Student: The target is a Cro/Cl family transcriptional regulator from Nevskiales: MIKSQLAIRMAERRIKIIDVVRATDIDRSTVTKLYHDKLKHLDLGALHKLCLLFGCNVEGIIRFETDEKGKGDDNA

The starting antibody Fv is: VH: QVQLVQSGAEVKKPGASVKVSCKASGYTITNSMNSWVRQAPGQGLEWMGVINKSGLTDYAQKLQGRVTMTTDTSTSTAYMELRSLRSDDTAVYYCARRYVFYLDVWGQGTTVTVSS VL: DIQMTQSPSSLSASVGDRVTITCRASEDLTNYVSWYQQKPGKAPKLLIYAASNLQTGVPSRFSGSGSGTDFTLTISSLQPEDFATYYCQQGWGTITFGQGTKLEIK

Predicted structure:
Amino acid sequence: MIKSQLAIRMAERRIKIIDVVRATDIDRSTVTKLYHDKLKHLDLGALHKLCLLFGCNVEGIIRFETDEKGKGDDNA
Amino acid sequence: QVQLVQSGAEVKKPGASVKVSCKASGYTITNSMNSWVRQAPGQGLEWMGVINKSGLTDYAQKLQGRVTMTTDTSTSTAYMELRSLRSDDTAVYYCARRYVFYLDVWGQGTTVTVSS
Amino acid sequence: DIQMTQSPSSLSASVGDRVTITCRASEDLTNYVSWYQQKPGKAPKLLIYAASNLQTGVPSRFSGSGSGTDFTLTISSLQPEDFATYYCQQGWGTITFGQGTKLEIK
Repeated sequence: MIKSQLAIRMAERRIKIIDVVRATDIDRSTVTKLYHDKLKHLDLGALHKLCLLFGCNVEGIIRFETDEKGKGDDNA
Repeated sequence: QVQLVQSGAEVKKPGASVKVSCKASGYTITNSMNSWVRQAPGQGLEWMGVINKSGLTDYAQKLQGRVTMTTDTSTSTAYMELRSLRSDDTAVYYCARRYVFYLDVWGQGTTVTVSS
Repeated sequence: DIQMTQSPSSLSASVGDRVTITCRASEDLTNYVSWYQQKPGKAPKLLIYAASNLQTGVPSRFSGSGSGTDFTLTISSLQPEDFATYYCQQGWGTITFGQGTKLEIK
């Protein structure tokens, strides 16, 4: 499954959801859902901005993990 | 291609207001942040503030209360209004597209002269 | 409020020289620093973003380095068109520019 790493990146820098919204101009609801690992769709522009903000590759924001729980995610 | 085209030069008296326009082409103004930067003659760059796609603003502290930034999505145009002008507001005023933490596209600049 | 201190304020150099301009931040910026070139009568032009990333269309003789508080712009072999004023810029939250470095022909 694809899992969000946003909460980890934010914790490393001790910043809040509002700080990410202000820096990237990504909709607050999108950032909030991604933070809670509940986002179903993430556009590539938003992903690019997050990678720039945290100085990381795509894996630093969203990561493919072996799904040992077998839970199907609706992420297309 | 992405461009920012600003309104023409202005000459103002102290106490007046000026409103500079910045029209975006090649992208939609609501998809990015717009910053304003000014430069007094022979001086460095001074950040004035930013407006995001939802219309929320953040202004440089020294200009708080004198500056208003807006956007008009129907015309893809950003505006900066500076009120209660003084002679030290004489500068070239730039609009720029802000992408996260850097300014990647700049308008040509608008000279505003405030003469006593 | 984050202060950006550029050094030197002005620099004389010859075509072909290696030029280094430094910028020091009052706080740890990680890599939220960008560099701009401005020629007289023209708008600034982005050269480097995120401390070390070359903007599209910028010649490869320009490079950036640094992290944290100390950042450097380097021109490896100065060309006639490189005589301009250079600004560093921090972009965490508000934006702050260094005071500029005027690069002049010797």

Tutor: Every structure and binding effect here is computed, not measured. Numbering is sequential along each chain; H: and L: mark the antibody's heavy and light chains, and unprefixed residues are the target's.

Student: What is your verdict on H:N52Y + H:Y102L?

Tutor: Favourable; predicted binding goes up, and this candidate becomes the incumbent. In CDR-H2, H:Y52 still rests against D25 but lacks asparagine's hydrogen bond to it. In CDR-H3, H:L102 only grazes L52, where tyrosine packed. These contacts don't explain the gain, and neither edit can take sole credit.

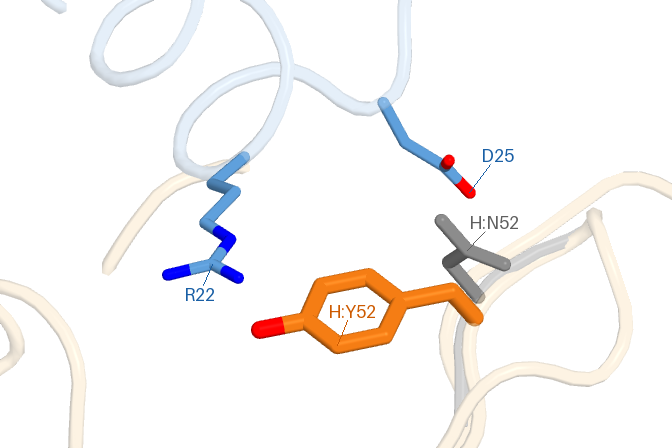
H:N52Y beside R22 and D25, with the old side chain gray, the new one orange and target residues blue. The close-ups each come from a single predicted structure, whose polar contacts are dashed; the text follows the consensus of the predictions, so the two can differ.

Student: If built, would H:Y99F + L:Y32Q beat the incumbent?

Tutor: Probably not; it is predicted to fall short. In CDR-H3, H:F99 keeps tyrosine's packing against H48, K49 and L52 but has no hydroxyl to bond with H48. In CDR-L1, L:Q32 keeps the hydrogen bond to the L53 backbone, losing the one to R13 and the packing against L53. Either edit could be responsible.

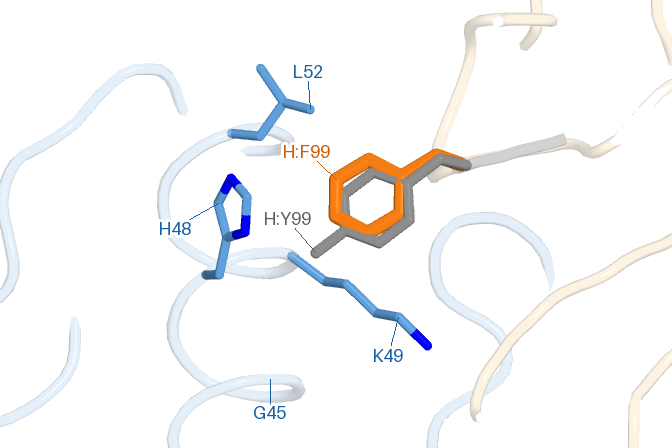
H:Y99F beside G45, H48, K49 and L52.

Student: Does H:Y52R + H:V100I tighten or loosen the modelled complex?

Tutor: It loosens it. H:R52 gains a hydrogen bond to the R22 backbone but brings two positive charges together. In CDR-H3, H:I100 adds T24 to valine's contacts with K49, L52 and L53. Repulsion or crowding may outweigh the added contacts.

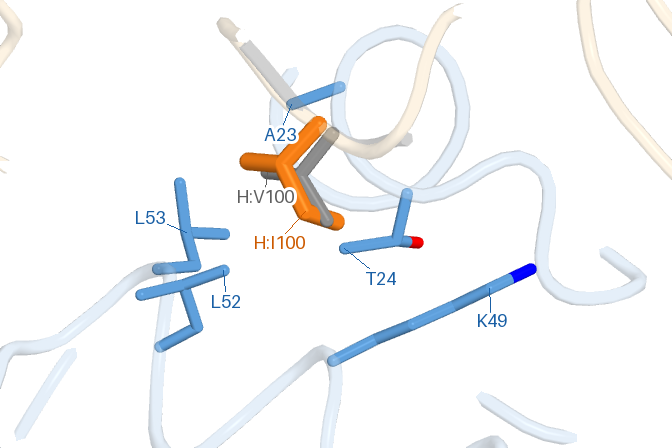
H:V100I among A23, T24, K49, L52 and L53.

Student: What is the expected outcome of L:N31H?

Tutor: Improved binding is predicted, so the edit joins the incumbent. The CDR-L1 asparagine only brushes R13, whereas histidine hydrogen-bonds to the backbone of L52 and L53 and lies against F54. Its compact, polar ring seems suited to the backbone groups exposed where a target helix ends.

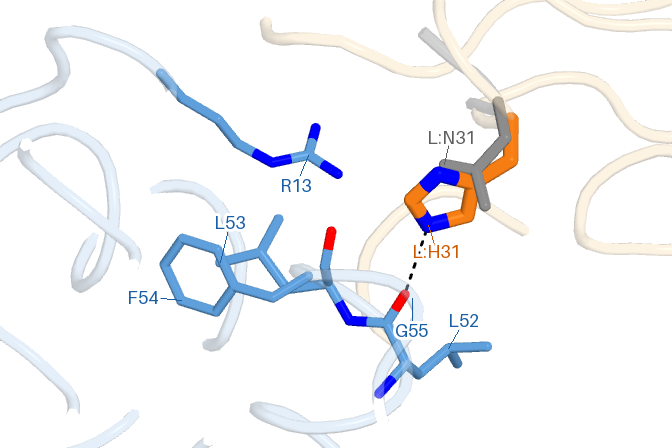
L:N31H near R13, L52, L53, F54 and G55.

Student: Can L:Y32D be regarded as beneficial?

Tutor: No, it is predicted to be detrimental. Aspartate makes a salt bridge with R13 but gives up tyrosine's packing and backbone hydrogen bond at L53. Elsewhere, H:K53 loses its salt bridge to D27. A complementary charge apparently cannot replace a ring that reaches both R13 and L53.

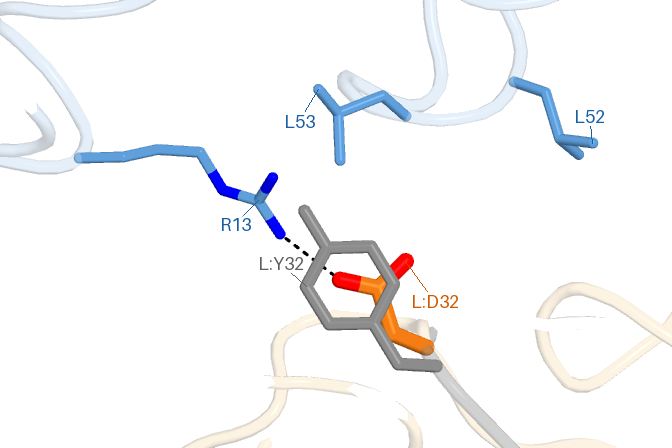
L:Y32D beside R13, L52 and L53.

Student: How would you judge H:Y52N + L:H31R?

Tutor: Very unfavourable; predicted binding drops sharply. H:N52 regains its hydrogen bond to D25 but lacks the contact tyrosine now makes with R22. L:R31 finds no stable partner, forfeiting histidine's backbone bonds and F54 packing. The long, flexible arginine may fit poorly, though the two effects aren't separated.

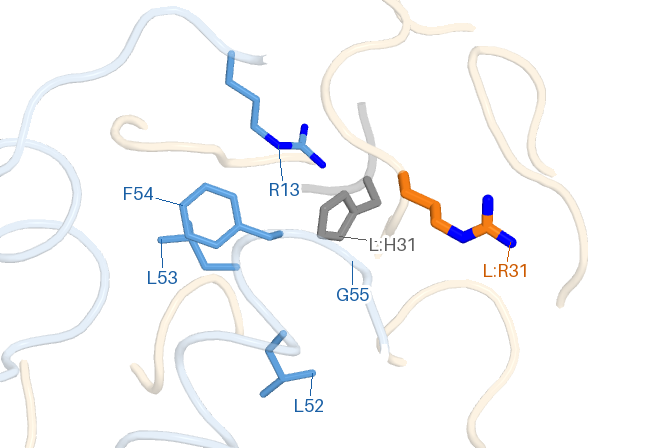
L:H31R near R13, L52, L53, F54 and G55.

Student: Would a candidate with L:L29I + L:W92G outdo the incumbent?

Tutor: Probably not; it is expected to bind less well. Neither residue at L:29 makes lasting contact with the target. In CDR-L3, glycine removes the tryptophan ring that covers I15 and D19, which is the likelier cause, although L:I29 could affect its loop's shape.

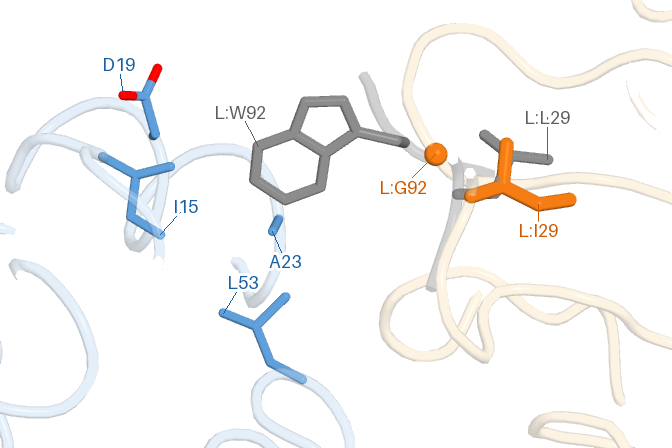
L:W92G and L:L29I, shown with I15, D19, A23 and L53.

Student: In the model, is the complex tighter or looser with H:Y99R + L:H31F?

Tutor: Far looser. No reliable binding arrangement emerges, so the new contacts cannot be read. Arginine might be repelled by K49, and phenylalanine's side chain cannot hydrogen-bond as histidine's can, but both explanations are conjecture.

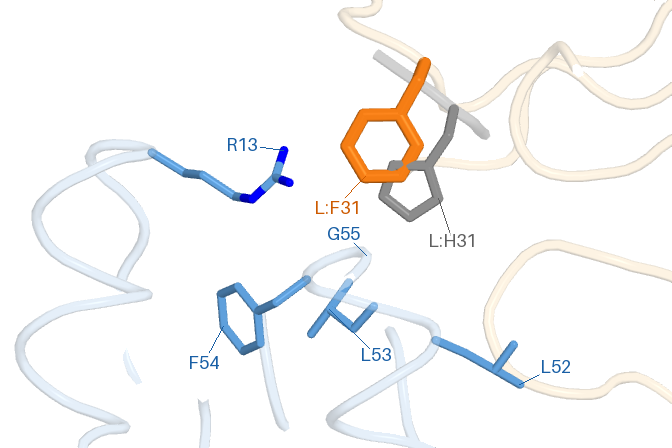
L:H31F, shown with R13, L52, L53, F54 and G55.

Student: What should we expect from H:Y99F alone?

Tutor: Predicted binding is about unchanged, and the incumbent stays. The H48 hydrogen bond disappears while the ring still lies against H48, K49 and L52, so the hydroxyl looks dispensable. That points to L:Y32Q as the problem in the earlier pairing.

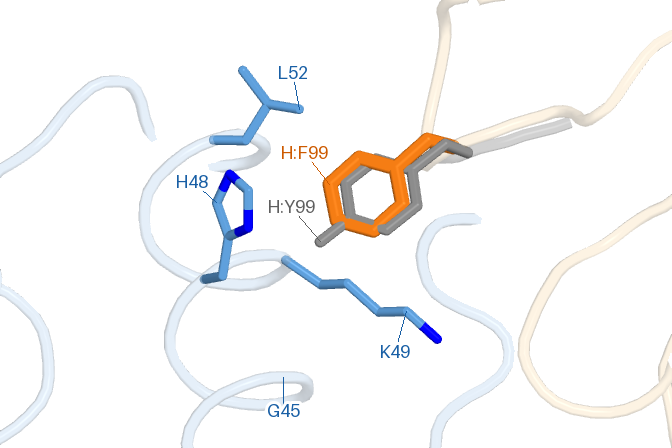
H:Y99F beside G45, H48, K49 and L52.

Student: Does L:W92Y help engage the target?

Tutor: No, the prediction is that it hurts. Tyrosine only skims I15 and no longer reaches D19. Being aromatic is apparently not enough here; this patch seems to need tryptophan's broader double ring.

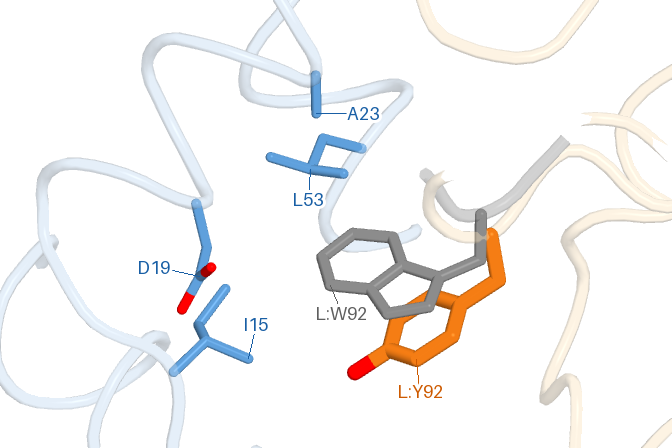
L:W92Y near I15, D19, A23 and L53.

Student: What verdict does L:Y32F get?

Tutor: Unfavourable; computed binding goes down. The ring stays against L53, but the hydrogen bonds to R13 and the L53 backbone vanish. New bonds from L:H31 to R13 and the G55 backbone evidently don't compensate. Unlike the hydroxyl of H:Y99, this one appears to matter.

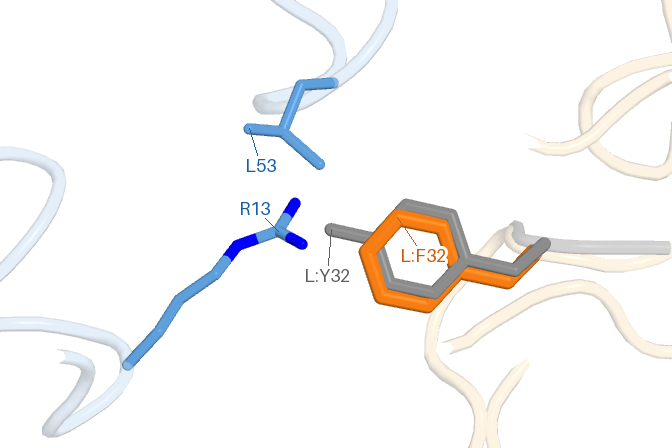
L:Y32F beside R13 and L53.

Student: Assuming H:Y99F + L:H31R were built, would it beat the incumbent?

Tutor: Probably not; it is predicted to fall far short. H:F99 again keeps its packing without the H48 bond, while L:R31 trades histidine's backbone bonds and F54 contact for a glancing touch on G55. Since H:Y99F alone is neutral, the arginine probably does the damage.

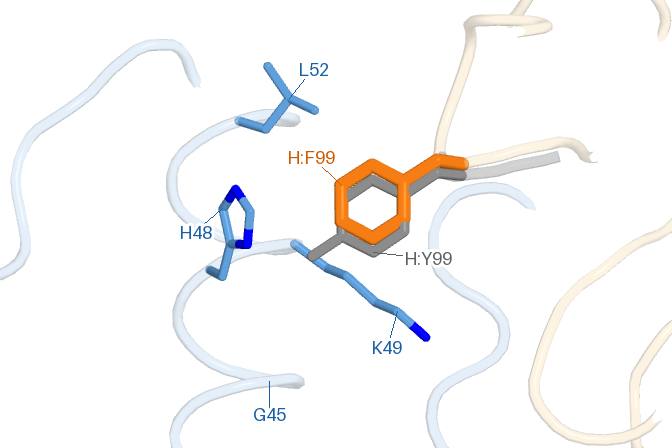
H:Y99F with G45, H48, K49 and L52.

Student: Does H:Y52T + L:Y32H make the modelled complex tighter or looser?

Tutor: Much looser. H:T52 touches D25 but no longer R22, and the salt bridge from H:D58 to R22 also goes. L:H32 retains only the L53 backbone bond, without the R13 bond or L53 packing. Weakening two patches at once may explain the size of the drop.

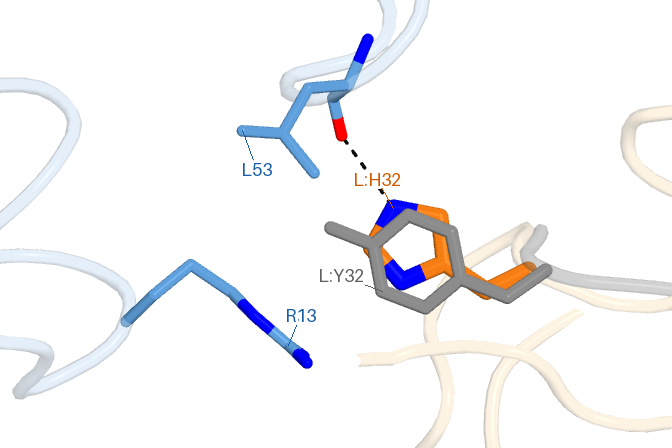
L:Y32H beside R13 and L53.

Student: What outcome is expected for H:D58E + L:I95F?

Tutor: Better predicted binding, and both edits enter the incumbent. In CDR-H2, the longer H:E58 preserves the salt bridge to R22, while L:95 in CDR-L3 has no consistent target contact before or after. Elsewhere, H:R98 gains a hydrogen bond to the R22 backbone and L:T30 settles against R13, although H:K53 loses its D27 salt bridge and sits near the like-charged K49. The loops may be subtly repositioned, but neither edit is tested alone.

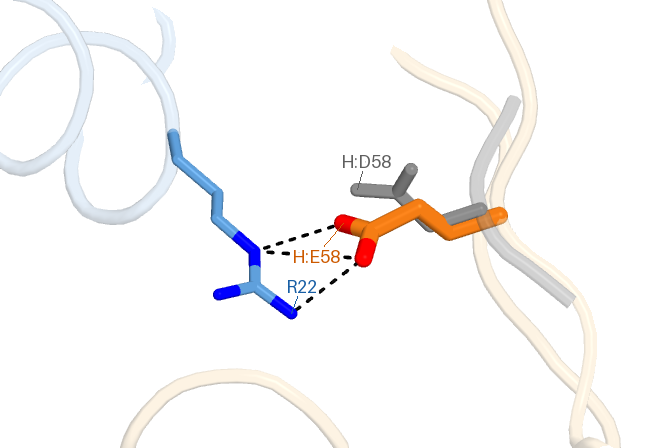
H:D58E beside R22.

Student: Is H:V100H beneficial for engaging the target?

Tutor: No, it is predicted to be severely detrimental. Valine nestles among A23, K49, L52 and L53, whereas with histidine the antibody cannot be placed with confidence. A larger, polar ring plausibly fits badly in this mostly hydrophobic pocket.

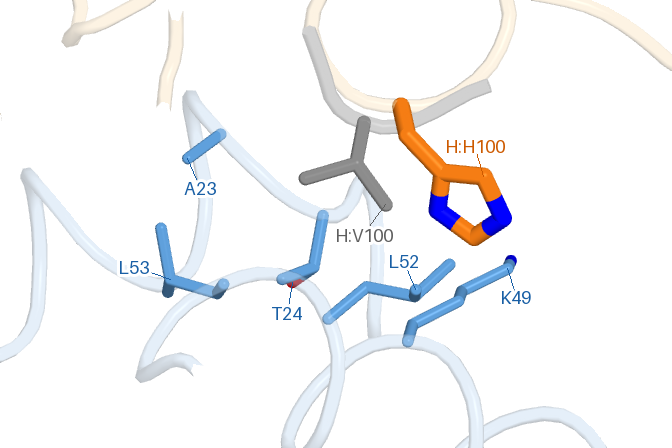
H:V100H, shown with A23, T24, K49, L52 and L53.

Student: What is the verdict on H:Y99D + L:H31Y?

Tutor: Strongly unfavourable; predicted binding falls steeply. H:D99 keeps the hydrogen bond and contact with H48 but abandons K49 and L52. L:Y31 bonds to R13 and the backbone from L53 to G55, yet loses histidine's L52 bond and its packing against F54 and G55. H:Y52 and H:R98 also let go of R22. Hydrogen bonds seem a poor substitute for the lost packing, though the blame cannot be divided.

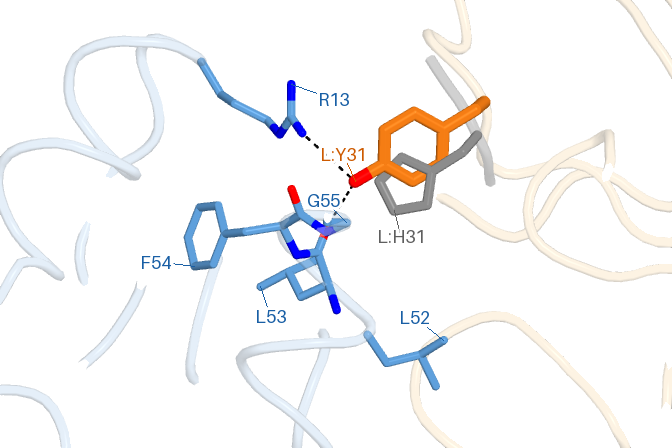
L:H31Y near R13, L52, L53, F54 and G55.

Student: Which design comes out best overall?

Tutor: The incumbent carrying H:N52Y + H:D58E + H:Y102L + L:N31H + L:I95F, which has a confidently modelled interface and is predicted to bind far better than the start.

Its sequence is: VH: QVQLVQSGAEVKKPGASVKVSCKASGYTITNSMNSWVRQAPGQGLEWMGVIYKSGLTEYAQKLQGRVTMTTDTSTSTAYMELRSLRSDDTAVYYCARRYVFLLDVWGQGTTVTVSS VL: DIQMTQSPSSLSASVGDRVTITCRASEDLTHYVSWYQQKPGKAPKLLIYAASNLQTGVPSRFSGSGSGTDFTLTISSLQPEDFATYYCQQGWGTFTFGQGTKLEIK

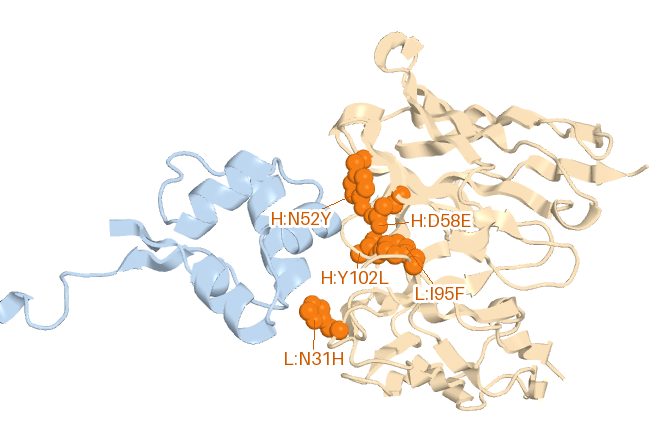
The whole final complex, with the target pale blue, the binder pale orange and side chains that differ from the start as orange spheres.

Student: So what does this target want from a binder?

Tutor: The predictions favour hydrophobic packing on the helix bearing K49, L52 and L53: a small valine at H:100 and an aromatic ring at H:99, hydroxyl optional. Around that helix's end, they favour rings that also hydrogen-bond, with histidine at L:31 meeting the backbone and tyrosine at L:32 linking R13 and L53. Tryptophan is preferred at L:92, over I15 and D19. Near R22 and D25, they lean towards tyrosine at H:52 and glutamate at H:58, though each arrives with a partner edit.

They argue against arginine at L:31, replacing the tyrosine at L:32, shrinking L:92 and putting a bulky polar ring at H:100. Charge at H:99 also looks risky, though that evidence comes only from paired edits.